The binder covers a surface of a DUF1579 domain-containing protein from Alteromonadales that is built mainly from strands, with contributions from loops and a short helical segment. Aromatic, aliphatic and charged side chains all lie on it.

Target sequence: MSKKLLANVFLLSTLLGSVCDVTADSKTEIVRKNTAAFAPQLQKFDSYLGGWTATFPAQPGQPPVIDVTLFEKVLNGKALKTTHSINEGVYGGESYIFWNNKTNRLEFHYFTTADFFTTGWLEFVSDNEFVAYEDVTGEGVVSQGITKVKSSSKLLGDKMEVSTSYLKNGEWTKPETRTYQRTTRDVIFN

The binder is a 66-residue minibinder with three helices.

Starting sequence: GDEEFWKALGFAMRFFRGGDVKPQELFAWVRVIIRAMRENGVSEETVERLKREFRRQFEEAVEERD

The two are predicted to dock like this:
Amino acid sequence: MSKKLLANVFLLSTLLGSVCDVTADSKTEIVRKNTAAFAPQLQKFDSYLGGWTATFPAQPGQPPVIDVTLFEKVLNGKALKTTHSINEGVYGGESYIFWNNKTNRLEFHYFTTADFFTTGWLEFVSDNEFVAYEDVTGEGVVSQGITKVKSSSKLLGDKMEVSTSYLKNGEWTKPETRTYQRTTRDVIFN
Amino acid sequence: GDEEFWKALGFAMRFFRGGDVKPQELFAWVRVIIRAMRENGVSEETVERLKREFRRQFEEAVEERD
């Protein structure tokens, strides 16, 4: 009886996975022939396309954390779409990355399963690394002196290193790094 | 009972400490946990205790990055 409260936080993804069969009607599909190349300013994303996963080991009393993401060329090469899900729908989001001719930079919009979204910009610092920036909003986070976040995504062979730091009281924190590996696993939501 | 909401907080904090979740995302994730607690009849006293523990862990994690 008391364990029913836990199902709302962790077990819903398992039940909702079964419900996905409701979408089996095969009427209209999106078909991406992918005949167009990326726009020039997005071409370095070619090496990022496909699936990525990171697994963080279980700790006592906690499940492992597994993130699965997919990088896709969309909008006839005018955008990169990323879609990721943690533990099959516990948390996740989608982003679009595009070139903004008015600002002459790559920008992104990121939407999440937590009723919130954010935007930012990014730049390639080498052929195999881009750094994304965003301004921080929200009363709780700002009250801790945090005003910006940056993340580096660096390709190292068949791995992607993602390093995150934030600007606290005018100084960037020491980066925290996670390593993703290639995968063919599906990105699964509820 | 309520223990699984505390485990959910620990799970979210581990992902944040690992650098896979930005500060804003962590706050949004914790709000989802709190909504689930209320929907399941968890008392406001317990919700406030969880919020206080979240703030303590968040401050600790941020200071560890200094």
């Amino acid at each position: 009886m008391s364990k029913k409260l836990l199902a709302n936080v962790f077990l819903l993804s398992t039940l909702l996975g079964s419900v996905c069969d409701v979408t089996a009607d095969s009427k209209t599909e999106i078909v991406r022939k992918n005949t167009a190349a990326f726009a020039p300013q997005l071409q370095k994303f070619d090496s990022y396309l496909g699936g990525w996963t990171a697994t963080f080991p279980a700790q006592p009393g906690q499940p492992p954390v597994i993130d699965v993401t997919l990088f896709e060329k969309v909008l006839n090469g005018k955008a990169l779409k990323t879609t990721h899900s943690i533990n099959e729908g516990v948390y996740g989001g989608e982003s679009y990355i595009f070139w903004n001719n008015k600002t002459n930079r790559l920008e992104f919009h990121y939407f999440t399963t937590a009723d919130f979204f954010t935007t930012g910009w990014l730049e390639f610092v080498s052929d195999n690394e881009f750094v994304a920036y965003e301004d921080v909003t929200g009363e709780g986070v700002v009250s801790q002196g945090i005003t910006k976040v940056k993340s580096s995504s660096k390709l190292l062979g068949d791995k992607m290193e993602v390093s995150t730091s934030y600007l606290k009281n005018g100084e960037w924190t020491k980066p925290e790094t996670r390593t993703y590996q290639r995968t063919t696993r599906d990105v699964i939501f509820n | 009972g309520d223990e699984e909401f505390w485990k959910a907080l620990g799970f979210a904090m581990r992902f944040f400490r690992g650098g896979d979740v930005k500060p804003q995302e962590l706050f949004a994730w914790v709000r989802v946990i709190i909504r689930a607690m209320r929907e399941n009849g968890v008392s406001e006293e317990t919700v406030e205790r969880l919020k206080r523990e979240f703030r303590r862990q968040f401050e600790e994690a941020v200071e560890e990055r200094d």

Each mutant is compared with the template, the best design up to that point. All structures and binding effects are computed, and none is measured experimentally.

## R17K

Binder Arg17 in helix 1 becomes lysine; its contacts are unknown because the starting design has no reliable pose on the target. Predicted affinity is about the same. The mutant keeps the positive charge, and its placement is also uncertain.

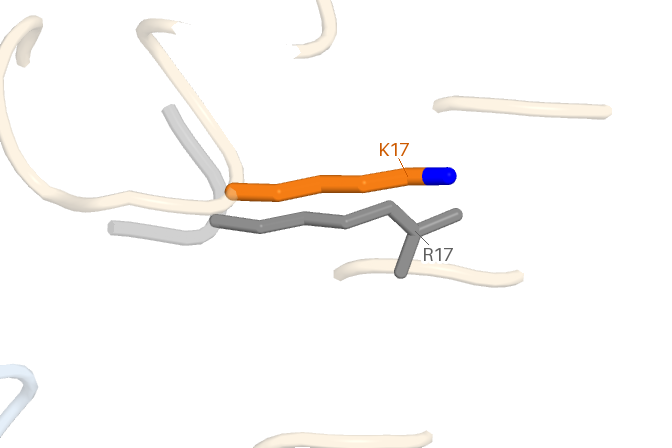
R17K, with the old side chain gray and the new one orange; target residues, blue in the close-ups, are too distant to appear here. Each close-up shows one of several predicted models, with close polar atoms joined by dashes; the discussion ignores those that don't recur across predictions.

## E63S

Serine replaces binder Glu63, a helix 3 residue with no established partner. The score is essentially unchanged, and the mutation is not kept. Ser63 only grazes target Lys168, probably too lightly to matter.

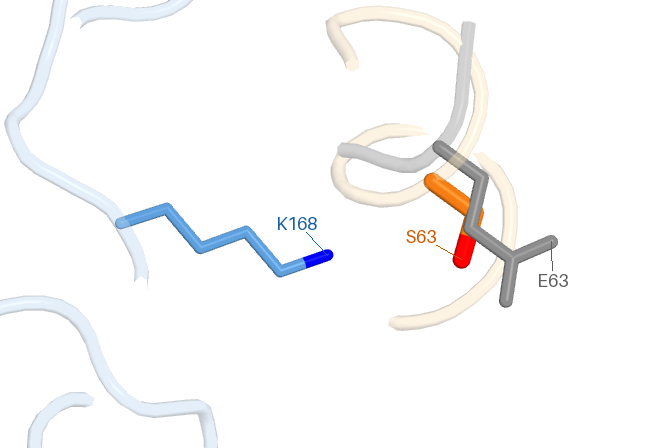
E63S with target Lys168.

## G10S

Binder Gly10, in helix 1 of the unplaced template, gains a small polar side chain. The mutant is predicted to bind about as tightly as before, and Ser10 has no dependable contacts.

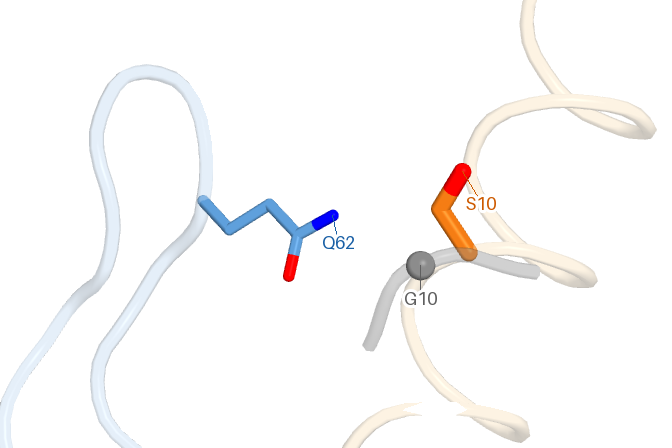
G10S with target Gln62.

## F5W

Binder Phe5 in helix 1, whose partners are undefined, becomes tryptophan. Predicted affinity holds level. The larger ring does not settle the binder into a pose.

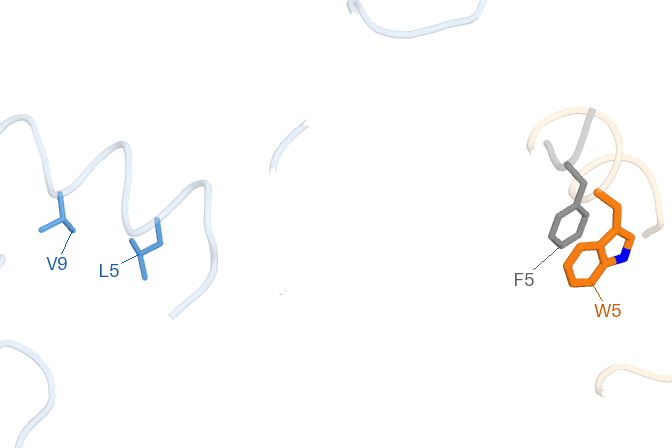
F5W with target Leu5 and Val9.

## F11Y

This mutation adds a hydroxyl to binder Phe11, also in helix 1 and without assigned contacts. The mutant is neither superior nor inferior by the score, and its position remains unresolved.

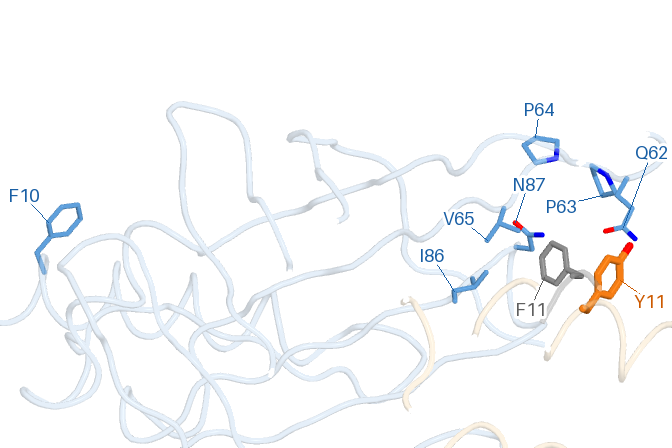
F11Y with target residues including Gln62, Pro63, Val65 and Ile86.

## R14E

Glutamate reverses the charge of binder Arg14 in helix 1, whose target neighbours are uncertain. Predicted affinity hardly moves. With neither design reliably docked, this says little about charge preference here.

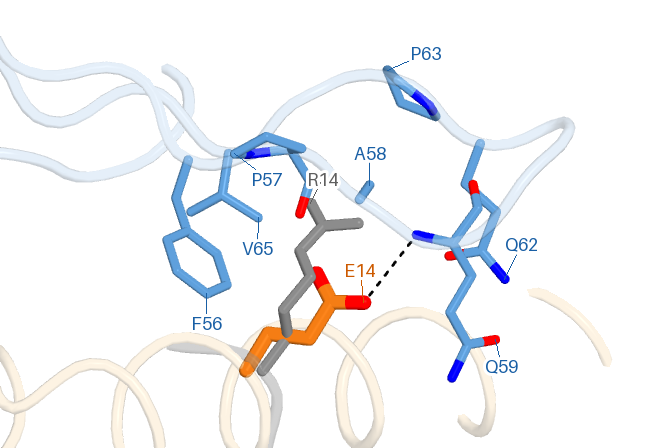
R14E with target residues including Pro57, Gln59, Gln62 and Val65.

## R17P

Binder Arg17, still without known partners, now becomes proline. The mutant is predicted to bind more weakly and is dropped. No trustworthy pose explains the loss, but since lysine is tolerated, a likely cause is that proline, lacking a backbone amide hydrogen, disturbs helix 1.

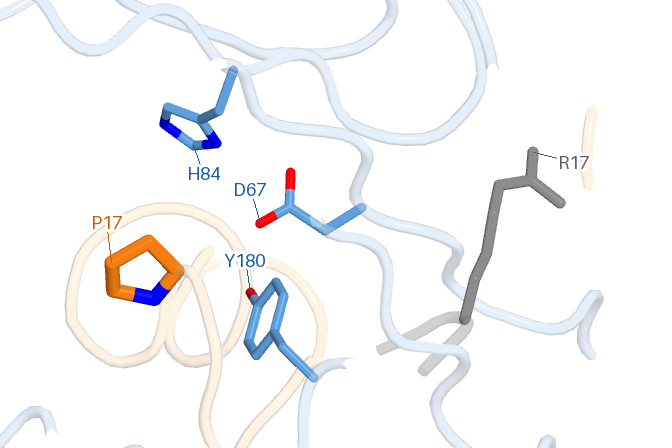
R17P, with the old binder overlaid on the new pose, and target Asp67, His84 and Tyr180.

## N40W

In helix 2, binder Asn40 has no defined contacts and is exchanged for tryptophan. The two designs are comparable by the score. The added aromatic surface finds no clear partner.

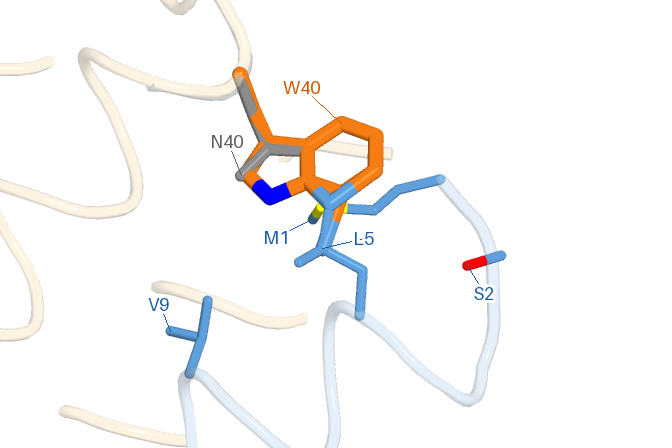
N40W, with the old binder overlaid on the new pose, and target Met1, Ser2, Leu5 and Val9.

## E59H

Histidine replaces binder Glu59 in helix 3, removing a negative charge whose interactions are unknown. Predicted affinity is similar to the template's, and the binding mode stays undetermined.

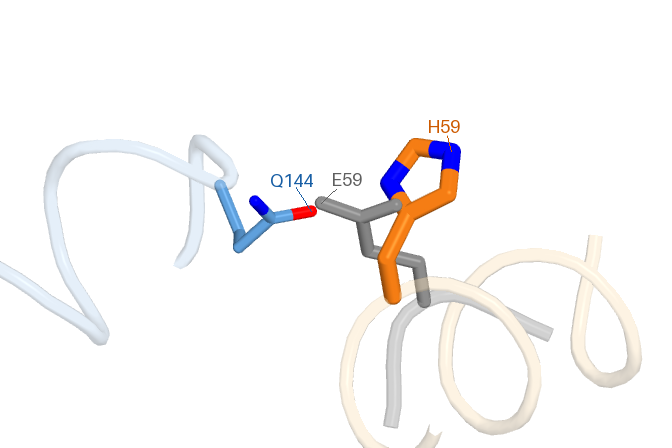
E59H with target Gln144.

## R35K

Binder Arg35 in helix 2, likewise unplaced, becomes lysine. The mutant is predicted to bind about equally well. This conservative exchange leaves the pose in doubt.

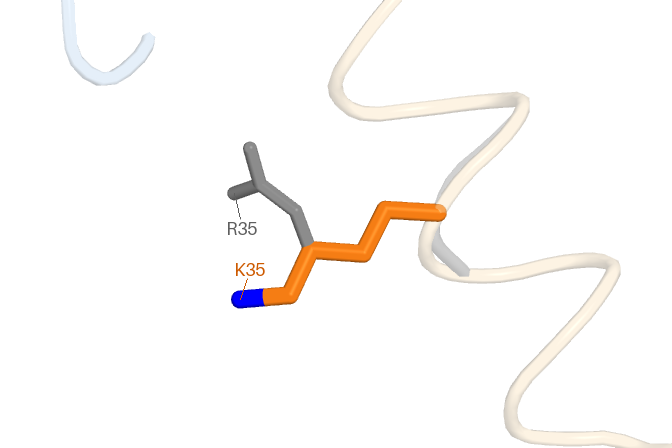
R35K, with the old binder overlaid on the new pose and no target residue near enough to draw.

## R65V

Valine replaces binder Arg65 at the end of helix 3, where contacts cannot be assigned. The mutant is inferior by the score, so arginine stays. There is no reliable interface to interpret; the loss of a long, charged side chain or valine's poor fit to helices may contribute.

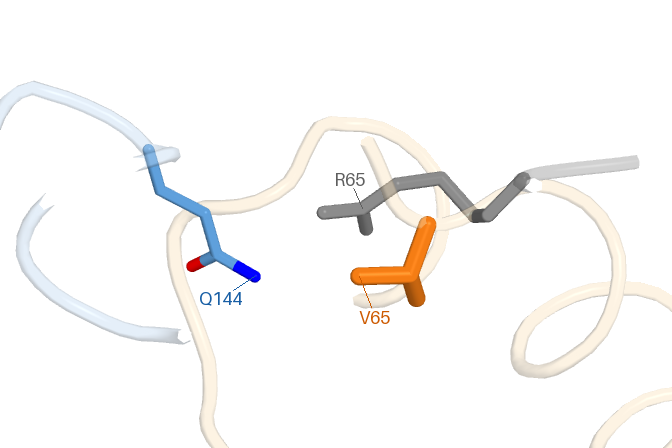
R65V, with the old binder overlaid on the new pose, and target Gln144.

## G19Y

Binder Gly19, in the loop after helix 1 and with no settled partner, becomes tyrosine. Predicted affinity shows no real change, and the new ring cannot be located with confidence.

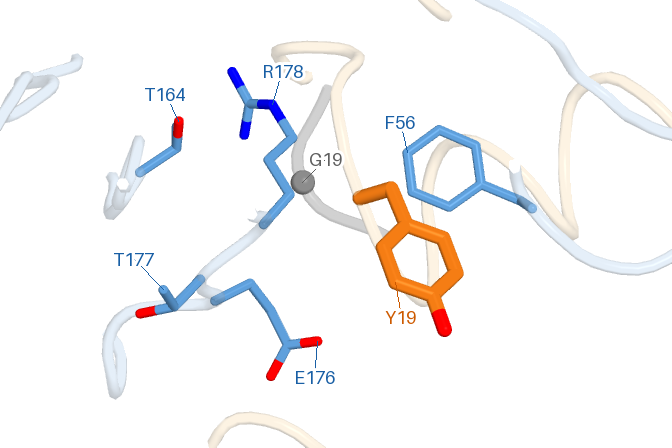
G19Y with target residues including Phe56, Thr164, Glu176 and Arg178.

## K7Y

Tyrosine replaces binder Lys7 in helix 1, whose contacts are undetermined. Predicted affinity is lower, and the starting design remains the template. The mutant's pose is too uncertain to show why.

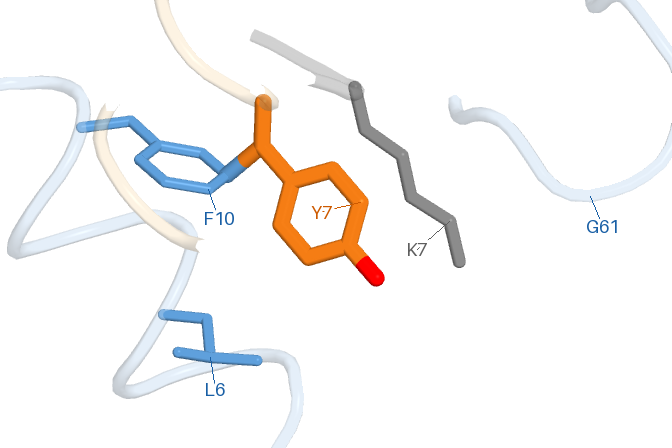
K7Y with target Leu6, Phe10 and Gly61.

## G18L

Binder Gly18, at the end of helix 1 and without known contacts, becomes leucine. The mutant is predicted to bind more tightly and becomes the template. Leu18 rests against Phe56 and Val65, both in target strands. Covering these nonpolar residues plausibly provides an anchor that glycine cannot, and leucine may also steady the helix.

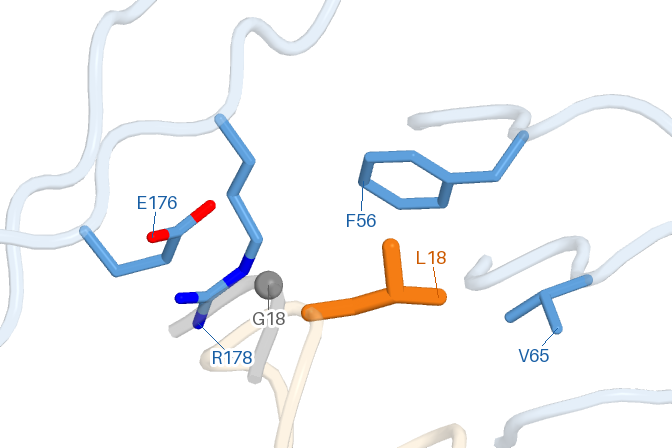
G18L with target Phe56, Val65, Glu176 and Arg178.

## D66M

Methionine replaces the binder's terminal Asp66, which forms a salt bridge with target Lys168. The mutant is superior by the score, and D66M joins G18L in the template. Met66 lies against target Lys168, Glu171 and Thr173. Packing along the carbon portions of these polar side chains appears to be worth more than the salt bridge, an interaction that often contributes little when exposed to water.

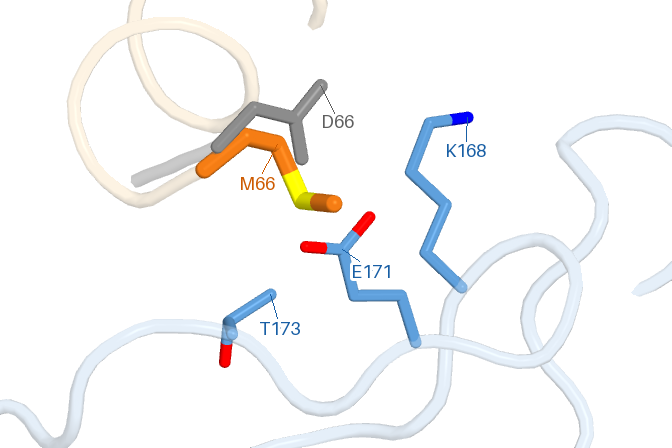
D66M with target Lys168, Glu171 and Thr173.

## W29I

Binder Trp29 in helix 2, which contacts target Val90, Tyr91 and Ala114, is reduced to isoleucine. Predicted affinity is higher, and the mutation is carried forward.

Ile29 retains only Tyr91. Elsewhere, binder Gly10 gains a backbone hydrogen bond to target Gln62 and binder Phe11 settles against the same residue, while binder Phe15 and Val32 lose contact with target Tyr91 and Asp115, respectively. The smaller side chain may let the binder reseat, bringing helix 1 closer to the Gln62 loop.

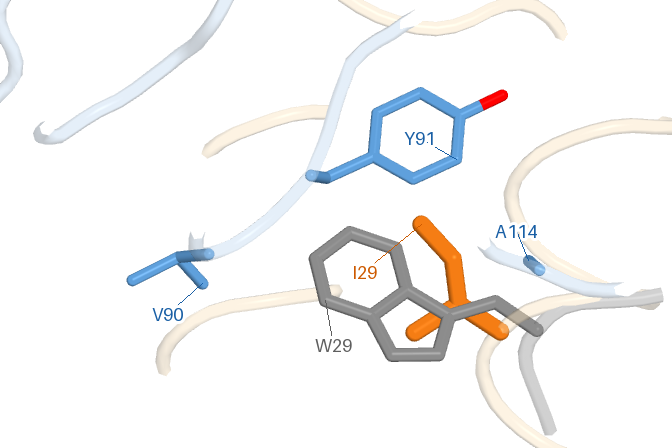
W29I with target Val90, Tyr91 and Ala114.

## F58I

Binder Phe58 in helix 3, which sits against target Gln144 and Ile146, also becomes isoleucine. The mutant is predicted to bind far more weakly, and phenylalanine is retained.

Ile58 loses Ile146 and scarcely reaches Gln144. Binder Pro23 and Phe27 pick up target Val149 and Gln144, respectively, but binder Phe11 separates from target Gln62. The shorter, branched side chain probably cannot fill the space that the ring occupies.

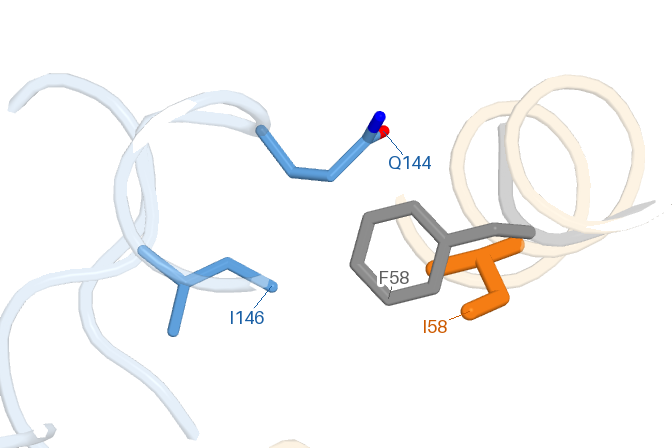
F58I with target Gln144 and Ile146.

## D20L

Leucine replaces binder Asp20 in the loop between helices 1 and 2. The aspartate forms a salt bridge with target Arg178, hydrogen-bonds to Tyr180, and touches Ile86 and the like-charged Asp67. Predicted affinity is higher, and the mutant becomes the template.

Leu20 gives up both polar bonds but still contacts target Asp67, Ile86 and Arg178, and adds Phe56. The gain likely reflects relief of the repulsion from Asp67 together with a larger nonpolar patch beside binder Leu18.

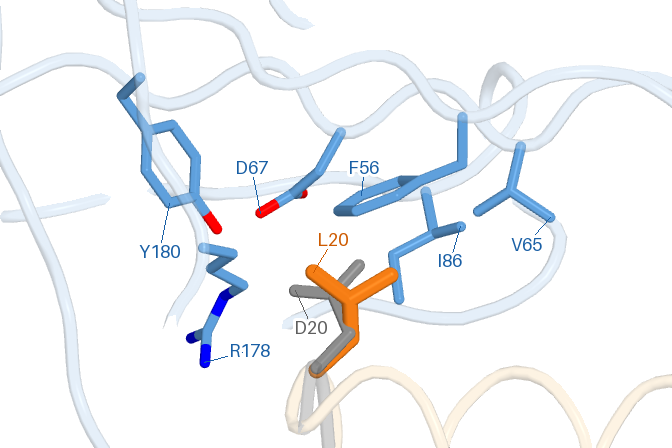
D20L with target Phe56, Val65, Asp67, Ile86, Arg178 and Tyr180.

## The resulting interface

The best design is G18L/D20L/W29I/D66M. It is far superior to the starting design by the score, and its interface is predicted with confidence.

Final sequence: GDEEFWKALGFAMRFFRLGLVKPQELFAIVRVIIRAMRENGVSEETVERLKREFRRQFEEAVEERM

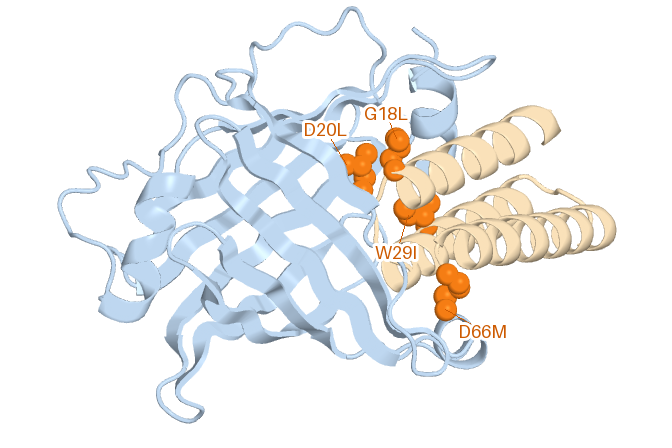
The final complex, with the target pale blue, the binder pale orange and the side chains that differ from the start as orange spheres.

The predictions favor nonpolar coverage of target Phe56, Val65 and Ile86, supplied by leucines at binder positions 18 and 20 alongside Phe15. Size preferences are local: isoleucine is favored over tryptophan at position 29, against target Tyr91, whereas position 58 strongly favors phenylalanine over isoleucine, against target Gln144 and Ile146. At position 66, flexible, uncharged methionine is preferred to aspartate beside target Lys168 and Glu171.

Polar contacts complete the modelled interface. Binder Lys22 and Gln24 engage target Glu134, and binder Glu25 hydrogen-bonds to target Tyr91 and Tyr110, although no mutant tests these. Binder Arg65 hydrogen-bonds to the target backbone at Thr164 and Lys174, consistent with the loss on changing it to valine. Binder Arg14 and Arg35 also make polar contacts, but their neutral mutations come from designs without a reliable pose, so their importance remains open.

The predictions disfavor an acidic residue next to target Asp67, glycine at binder position 18, proline at 17 and tyrosine at 7. Overall, they favor well-fitted hydrophobic side chains, even where, as at positions 20 and 66, these displace a salt bridge.